# Designing a minibinder for a response regulator

The target is a response regulator transcription factor from Streptomyces mirabilis.

Target sequence: HTQLIMQSKILVVENDQDILDIITIILEDQGYKVIASIYSSIIEDISIIQPDLIMLDHVVMNGSGSDICKEIKANPVTNNIPVILLSTAVGLQQITEDACADGFIEKPFDIDYLGELITDHLHRLA

Starting binder: MSKREQKRKLRRFLEAFPILLAEIKEEMAEILEELERSGGGGDDDDDDDDDVDELIERLRRVMRRRSRGNRSMQKIKEYFLPRLEQ

Here is the predicted structure of the unmutated complex.
Amino acid sequence: HTQLIMQSKILVVENDQDILDIITIILEDQGYKVIASIYSSIIEDISIIQPDLIMLDHVVMNGSGSDICKEIKANPVTNNIPVILLSTAVGLQQITEDACADGFIEKPFDIDYLGELITDHLHRLA
Amino acid sequence: MSKREQKRKLRRFLEAFPILLAEIKEEMAEILEELERSGGGGDDDDDDDDDVDELIERLRRVMRRRSRGNRSMQKIKEYFLPRLEQ
């Protein structure tokens, strides 16, 4: 499987292990391969991991998820990877735009909506 | 596992779930509110063992209802509920 979107690899960064496990369960049930980390340091390994999409919890980074997204988008090796911000933050639309992220989802989220959002961003790669 | 530890795990789970998943937000918030009411007073006269067991059973029923026809919710249930039990 090299060209099917349903086998896509998603990197998820979330410092709460229970929340990370829930997101992983949902995404694996939808057919994705998930690389999960509670540490933002995994961003240093993006070129090795080669994810098709990155999901960042904005709150888990002490409000720094948008800064990490800016770093990903400023790096020509990684700037083509879609980044989705996940947060309860007020003004998430503006935060997403400022970080140059490709999209966002508010918590709490609907399981079906999460799947639709990811599929939409992955379709631009096919 | 002690009932006090079990209560702490239940509280943490109930606080995280309404923030994360919209499908069960209101039901989990109701259970959390009851947990805080039963244990928030902090007096020894409360029968914490019975209250915690009843709230865990209520959580089990909510998750069972929500997992019908929802494979992700079924897997989430199978992940979390055993961690609340001894």

All structures and binding effects described here are computed, not measured.

## Variant 1

Problem: In the starting design, the first reference, binder Lys25 rests on target Pro108 and binder Arg71 on target Asp29. What do Lys25→Trp and Arg71→Tyr do?

Solution: By the model, the variant is less likely to bind. It has no reliable placement, perhaps because bulky rings fit poorly where flexible, positive side chains sat.

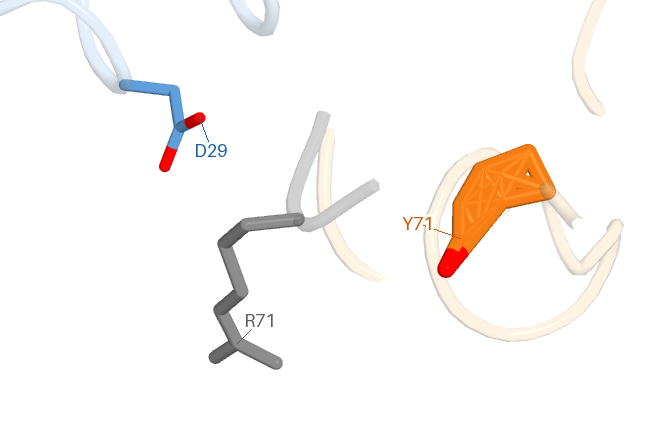
Arg71→Tyr on the reference pose beside target Asp29, with the old side chain gray, the new one orange and the target blue. In every panel, a dashed line is a polar contact in that particular model; the text counts only contacts that most of the models share.

## Variant 2

Problem: Binder Ile19 touches target Lys107, while binder Ser72 meets target Ile26 and Ile111 and hydrogen-bonds to Asp29. How do Ile19→Arg and Ser72→Lys fare?

Solution: Predicted binding becomes less likely, and the pose is uncertain. Arginine may repel target Lys107, or lysine may overfill the serine's space.

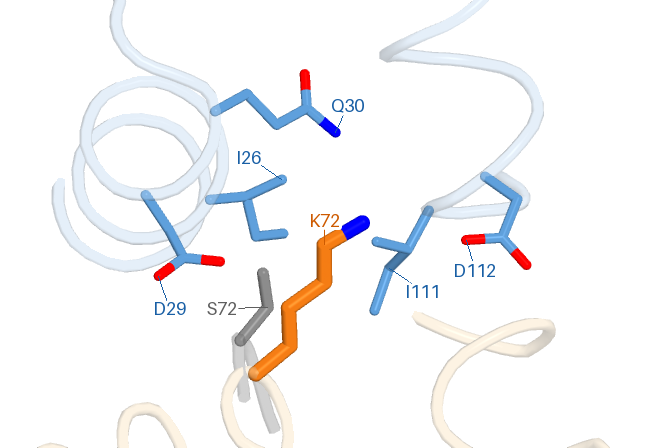
Ser72→Lys among target Ile26, Asp29 and Ile111.

## Variant 3

Problem: Binder Arg12 forms salt bridges with target Asp16 and Asp18, and binder Leu21 lies against target Ile22, Phe109 and Ile111. What follows from Arg12→Met and Leu21→Met?

Solution: The model finds binding less likely and settles on no pose. Losing the salt bridges or reshaping the hydrophobic contact could each be responsible.

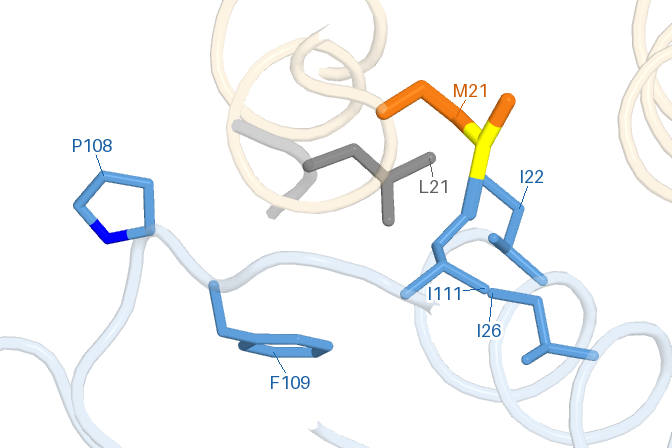
Leu21→Met near target Ile22, Phe109 and Ile111.

## Variant 4

Problem: On binder helix 4, Ser72 contacts target Ile26, Asp29 and Ile111, while Tyr79 hydrogen-bonds to target Asp21 and touches Ile25. What about Ser72→Thr with Tyr79→His?

Solution: This variant is more likely to bind, by the model, and becomes the reference. Both new residues keep the side-chain hydrogen bonds and isoleucine contacts, though binder Ile76 leaves target Ile22 and Ile26. Threonine's extra methyl may suit its hydrophobic neighbors, or the smaller histidine may fit better, but the contacts do not settle it.

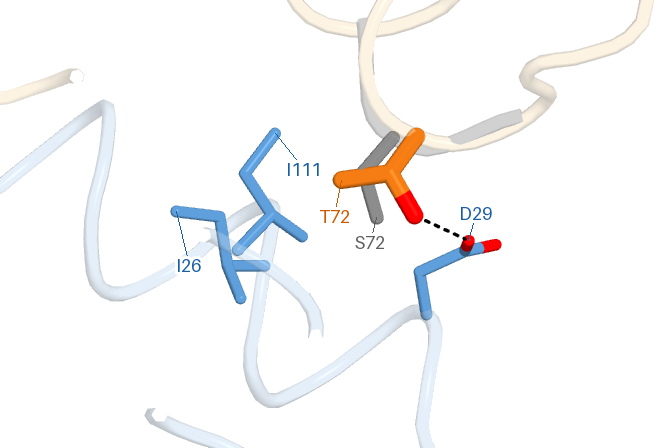
Ser72→Thr with target Ile26, Asp29 and Ile111.

## Variant 5

Problem: Binder Met73 only grazes target Ile111, and binder Lys75 forms a salt bridge with target Asp29. What is the effect of Met73→Leu and Lys75→Arg?

Solution: Binding is predicted to be about as likely as before, so the reference stays. Binder Leu73 settles against target Ile111, and binder Arg75 reaches target Ile25 and pairs with Glu28 and Asp29. These added contacts bring no evident gain.

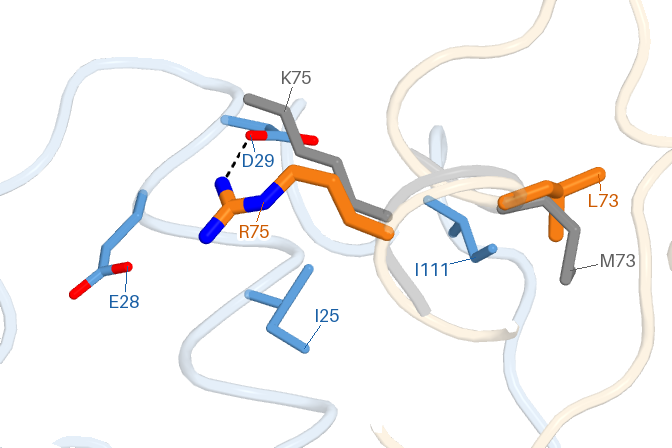
Lys75→Arg and Met73→Leu with target Ile25, Glu28, Asp29 and Ile111.

## Variant 6

Problem: Binder Leu20 nestles among target Ile19, Ile22, Lys107 and Phe109, sharing a backbone hydrogen bond with Phe109. Binder Lys75 pairs with target Asp29. What do Leu20→His and Lys75→Tyr do?

Solution: The model rates binding far less likely, and no dependable pose emerges. Polar histidine probably suits the hydrophobic patch poorly, and tyrosine cannot keep the salt bridge.

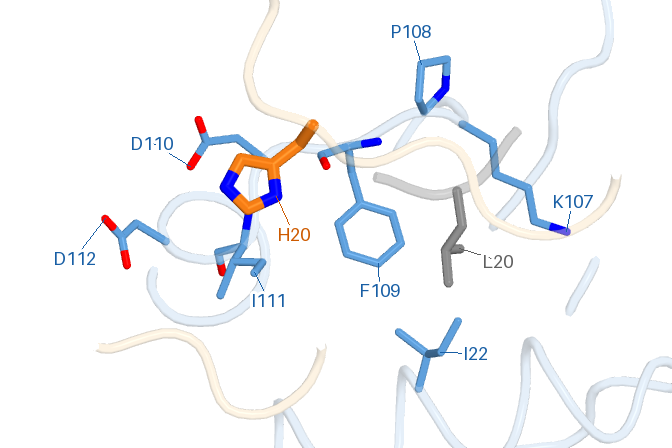
Leu20→His on the reference pose, near target Ile22, Lys107 and Phe109.

## Variant 7

Problem: Binder Ile19 touches target Lys107, and binder Phe80 lies over target Asp18 and Ile22. How do Ile19→His and Phe80→Asp fare?

Solution: They leave the design far less likely to bind, by the model, and without a clear placement. One plausible cause is trading an aromatic ring for a negative charge beside target Asp18, though the histidine may contribute.

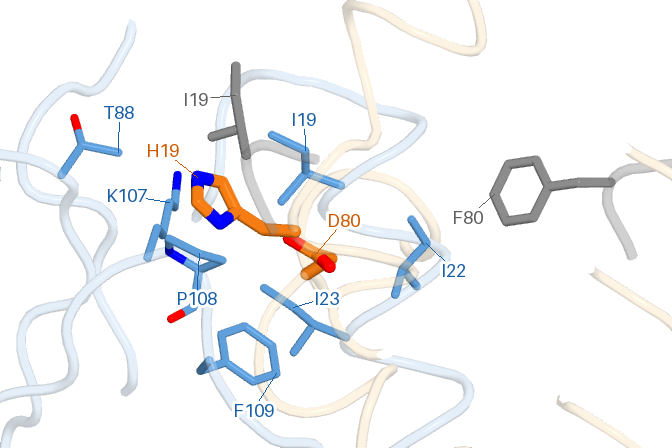
Phe80→Asp and Ile19→His on the reference pose, with target Ile19, Ile22, Lys107 and Phe109.

## Variant 8

Problem: Binder Phe17 rests on target Ile22. Binder Glu23 touches target Ile111, hydrogen-bonds to its backbone and sits against the like-charged Asp110. What comes of Phe17→Trp and Glu23→Phe?

Solution: Binding is less likely in the model. Binder Trp17 makes no lasting contact, Phe23 keeps only the packing against target Ile111, and binder Lys25 leaves target Pro108. These losses may outweigh any relief from charge repulsion.

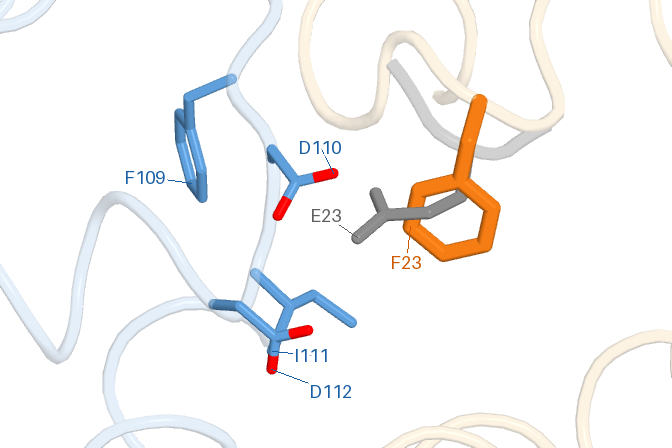
Glu23→Phe beside target Asp110 and Ile111.

## Variant 9

Problem: Binder Glu23 contacts target Asp110 and Ile111, and binder Lys75 pairs with target Asp29. What happens with Glu23→Met and Lys75→Tyr?

Solution: Predicted binding is far less likely, with no trustworthy pose. Both variants carrying binder Tyr75 fall sharply, suggesting that the positive charge matters, although neither tests it alone.

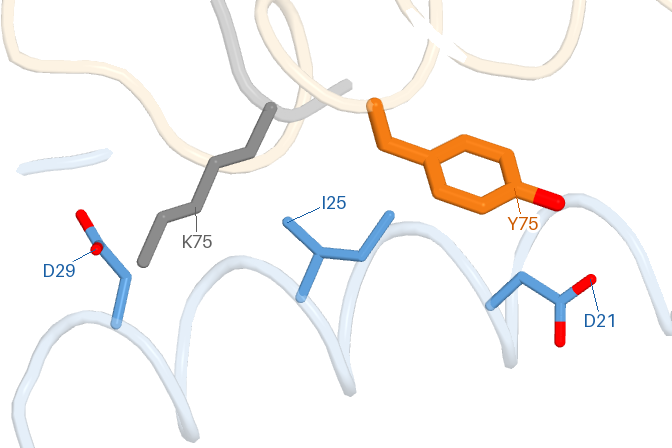
Lys75→Tyr on the reference pose, near target Asp21, Ile25 and Asp29.

## Variant 10

Problem: Binder Leu21 meets target Ile22, Phe109 and Ile111, and binder Ile76 meets target Ile25. How does the design respond to Leu21→Phe and Ile76→Met?

Solution: It becomes far less likely to bind, according to the model, which cannot place it reliably. Both mutations remain hydrophobic, so size or shape is the likelier problem.

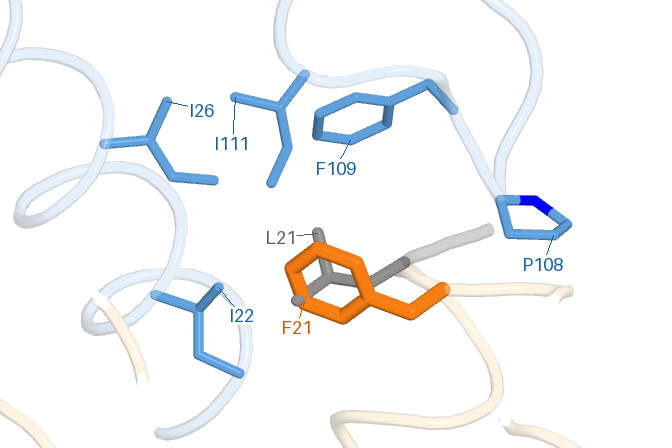
Leu21→Phe among target Ile22, Ile26, Phe109 and Ile111.

## Variant 11

Problem: In the binder's loop, Leu21 touches target Ile22, Phe109 and Ile111, and Glu23 touches target Asp110 and Ile111. What do Leu21→Met and Glu23→Arg do?

Solution: By the model, binding is less likely. Neither new residue holds a contact, so arginine does not pair with target Asp110. The backbone hydrogen bond to target Phe109 passes from binder Leu20 to binder Ile19, suggesting that the segment slips along the surface.

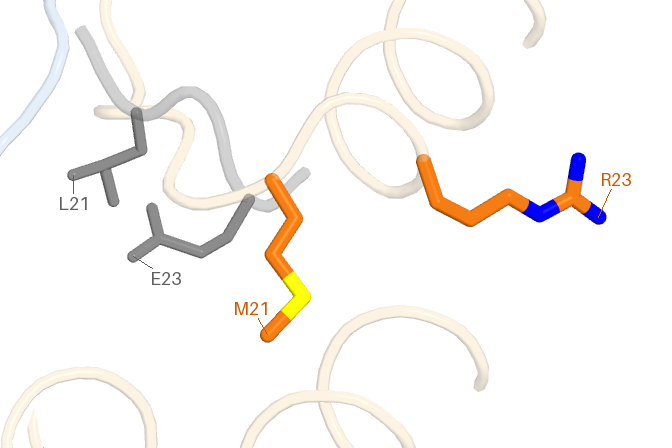
Leu21→Met and Glu23→Arg, with the reference binder laid onto the new pose and no target residue close enough to draw.

## Variant 12

Problem: Binder Ile19 leans on target Lys107, and binder Glu23 on target Asp110 and Ile111. What about Ile19→Asp with Glu23→Ile?

Solution: The modelled likelihood of binding hardly changes, and the reference stays. Binder Asp19 only brushes target Lys107 and Pro108, binder Ile23 has no stable contact, and binder Leu21 gains target Ile26. The original contacts of both mutated residues seem dispensable or compensated.

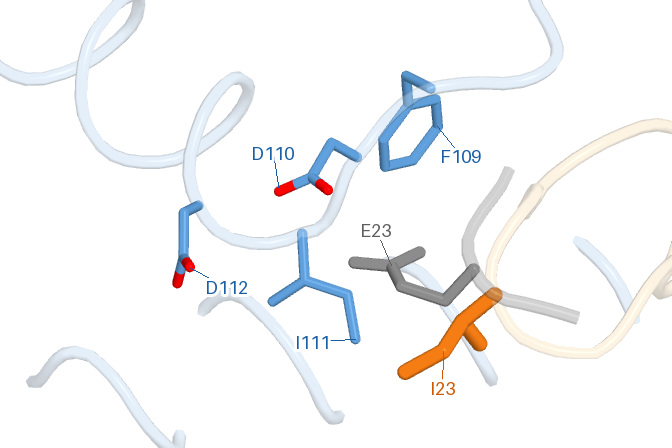
Glu23→Ile near target Asp110 and Ile111.

## Variant 13

Problem: Binder Phe17 and Phe80 both touch target Ile22, and Phe80 also meets target Asp18. What follows from Phe17→His and Phe80→Pro?

Solution: The variant is computed to be far less likely to bind, and its pose is unresolved. It probably loses hydrophobic cover over target Ile22, and proline may also distort binder helix 4.

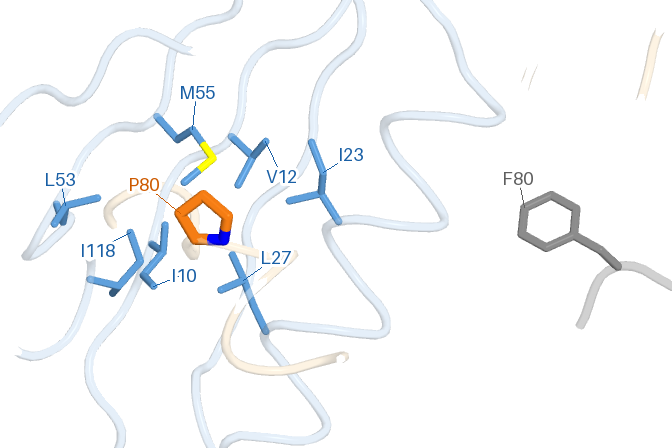
Phe80→Pro on the reference pose, with target Ile10, Val12, Ile23 and Leu27 among the residues drawn.

## Variant 14

Problem: Binder Ile19 contacts target Lys107, and binder Lys75 pairs with target Asp29. How do Ile19→Glu and Lys75→Arg fare?

Solution: The model judges binding less likely and offers no firm pose. Binder Arg75 is tolerated in variant 5, as is an acidic residue at position 19 in variant 12, so the known contacts leave this result unexplained.

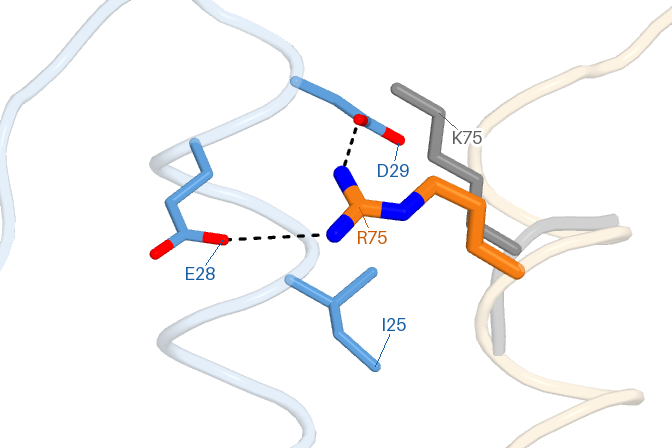
Lys75→Arg beside target Ile25, Glu28 and Asp29.

## Variant 15

Problem: Binder Phe17 and Leu21 share target Ile22, and Leu21 also touches target Phe109 and Ile111. What is the effect of Phe17→Tyr and Leu21→Phe?

Solution: Binding becomes far less likely, by the model, and no convincing pose appears. Binder Phe21 again accompanies a steep fall, hinting that its ring is too bulky, though tyrosine's hydroxyl may also interfere.

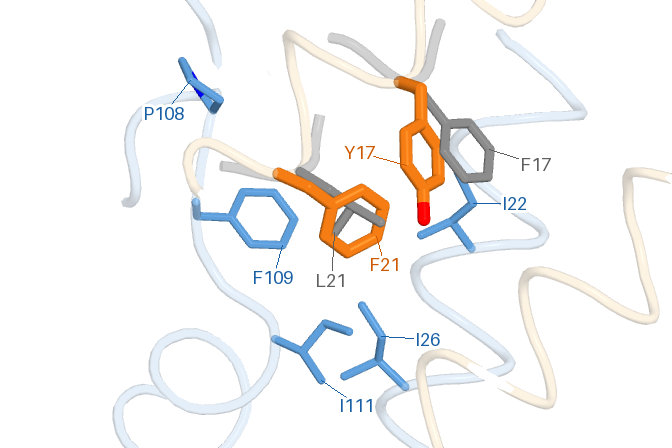
Leu21→Phe and Phe17→Tyr with target Ile22, Phe109 and Ile111.

## Variant 16

Problem: Pro18, in binder helix 1, skims target Pro108. Binder Ala22 rests on that same residue and shares a backbone hydrogen bond with target Phe109. What do Pro18→Lys and Ala22→Thr do?

Solution: The model finds this variant far more likely to bind, and it becomes the reference. Binder Thr22 keeps the backbone bond and adds side-chain hydrogen bonds to the backbone of target Pro108 and Phe109, while binder Lys18 still only skims Pro108.

Nearby, binder Phe13 and Ala16 gain target Asp18, and binder Ile19 moves from target Lys107 to target Ile19. Binder Leu21 and Lys25 lose target Phe109 and Pro108, respectively. The new bonds may help, or removing proline may let helix 1 seat better.

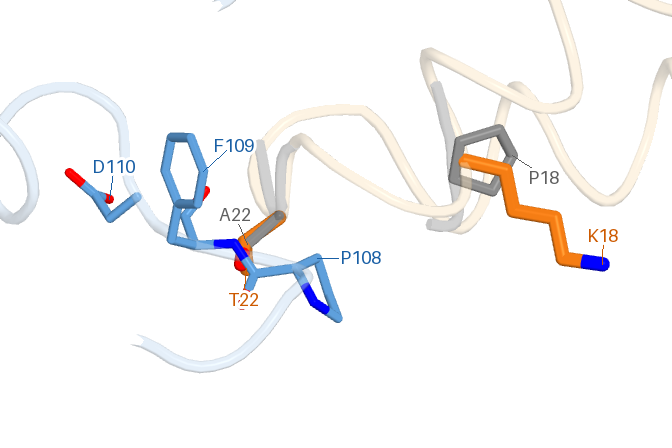
Ala22→Thr and Pro18→Lys with target Pro108, Phe109 and Asp110.

## Variant 17

Problem: Binder Thr22 hydrogen-bonds to the backbone of target Pro108 and Phe109, and binder Lys75 pairs with target Asp29. What happens with Thr22→Gly and Lys75→Arg?

Solution: The design is about equally likely to bind, by the model, so the reference stays. Binder Gly22 retains the backbone bond, Arg75 retains the salt bridge, and Lys25 regains target Pro108. Threonine's side-chain bonds therefore appear inessential.

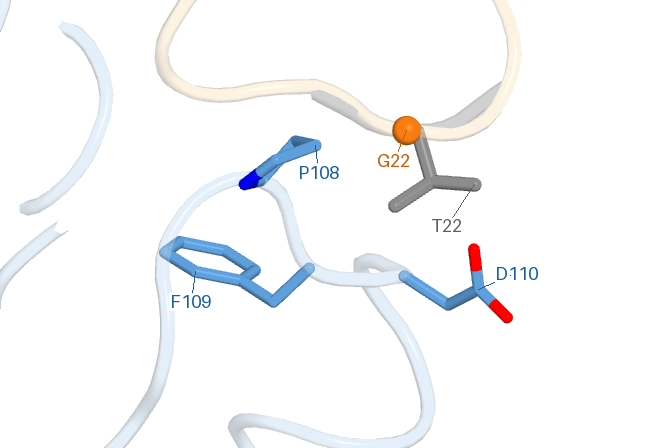
Thr22→Gly beside target Pro108, Phe109 and Asp110.

## Variant 18

Problem: Binder Lys18 scarcely reaches target Pro108, and binder Ala29 has no persistent target contact. What comes of Lys18→Ala and Ala29→Arg?

Solution: Predicted binding is about as likely as before, and the reference holds. Binder Ala18 grazes target Pro108, and binder Arg29 finds no regular partner. Any benefit at position 18 probably comes from losing proline rather than gaining lysine.

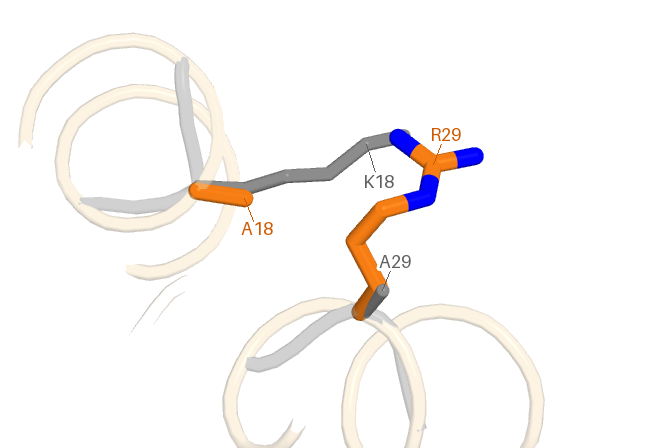
Lys18→Ala and Ala29→Arg, with no target residue close enough to draw.

## What the target wants from a binder

The best design is variant 16, which carries Pro18→Lys, Ala22→Thr, Ser72→Thr and Tyr79→His. By the model, it is far more likely to bind than the starting design, and its interface is predicted with confidence.

Final binder: MSKREQKRKLRRFLEAFKILLTEIKEEMAEILEELERSGGGGDDDDDDDDDVDELIERLRRVMRRRSRGNRTMQKIKEHFLPRLEQ

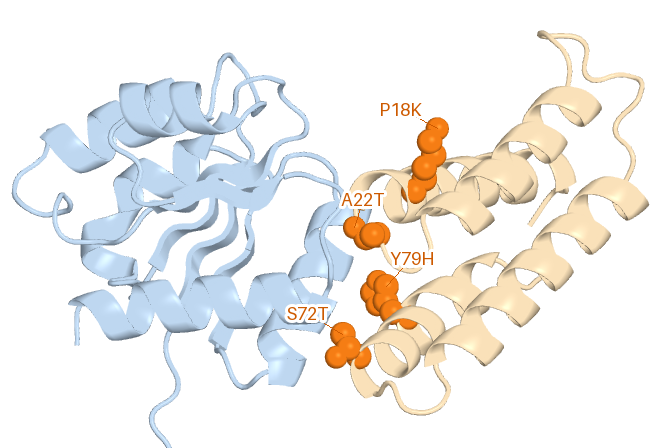
The whole final complex, with the target pale blue, the binder pale orange and the side chains that differ from the start as orange spheres.

The predictions favor hydrophobic cover for target Ile19, Ile22, Ile25, Phe109 and Ile111, supplied by binder Phe17, Leu20, Leu21, Ile76 and Phe80. Backbone hydrogen bonds from binder positions 20 and 22 to target Phe109 appear to anchor this patch. Threonine or glycine serves at binder position 22, and lysine or alanine in place of proline at 18.

Around the patch, they favor hydrogen-bonding or positive partners for the target's acidic residues: binder Thr72 and Lys75 for target Asp29, binder His79 and Arg83 for target Asp21, and binder Arg12 for target Asp18.

They disfavor binders that replace Phe17, Leu20, Leu21 or Phe80, even with similar hydrophobic residues at 17 and 21, and those with lysine at 72 or tyrosine at 75. Because every variant changes two residues, these preferences for single positions remain inferences.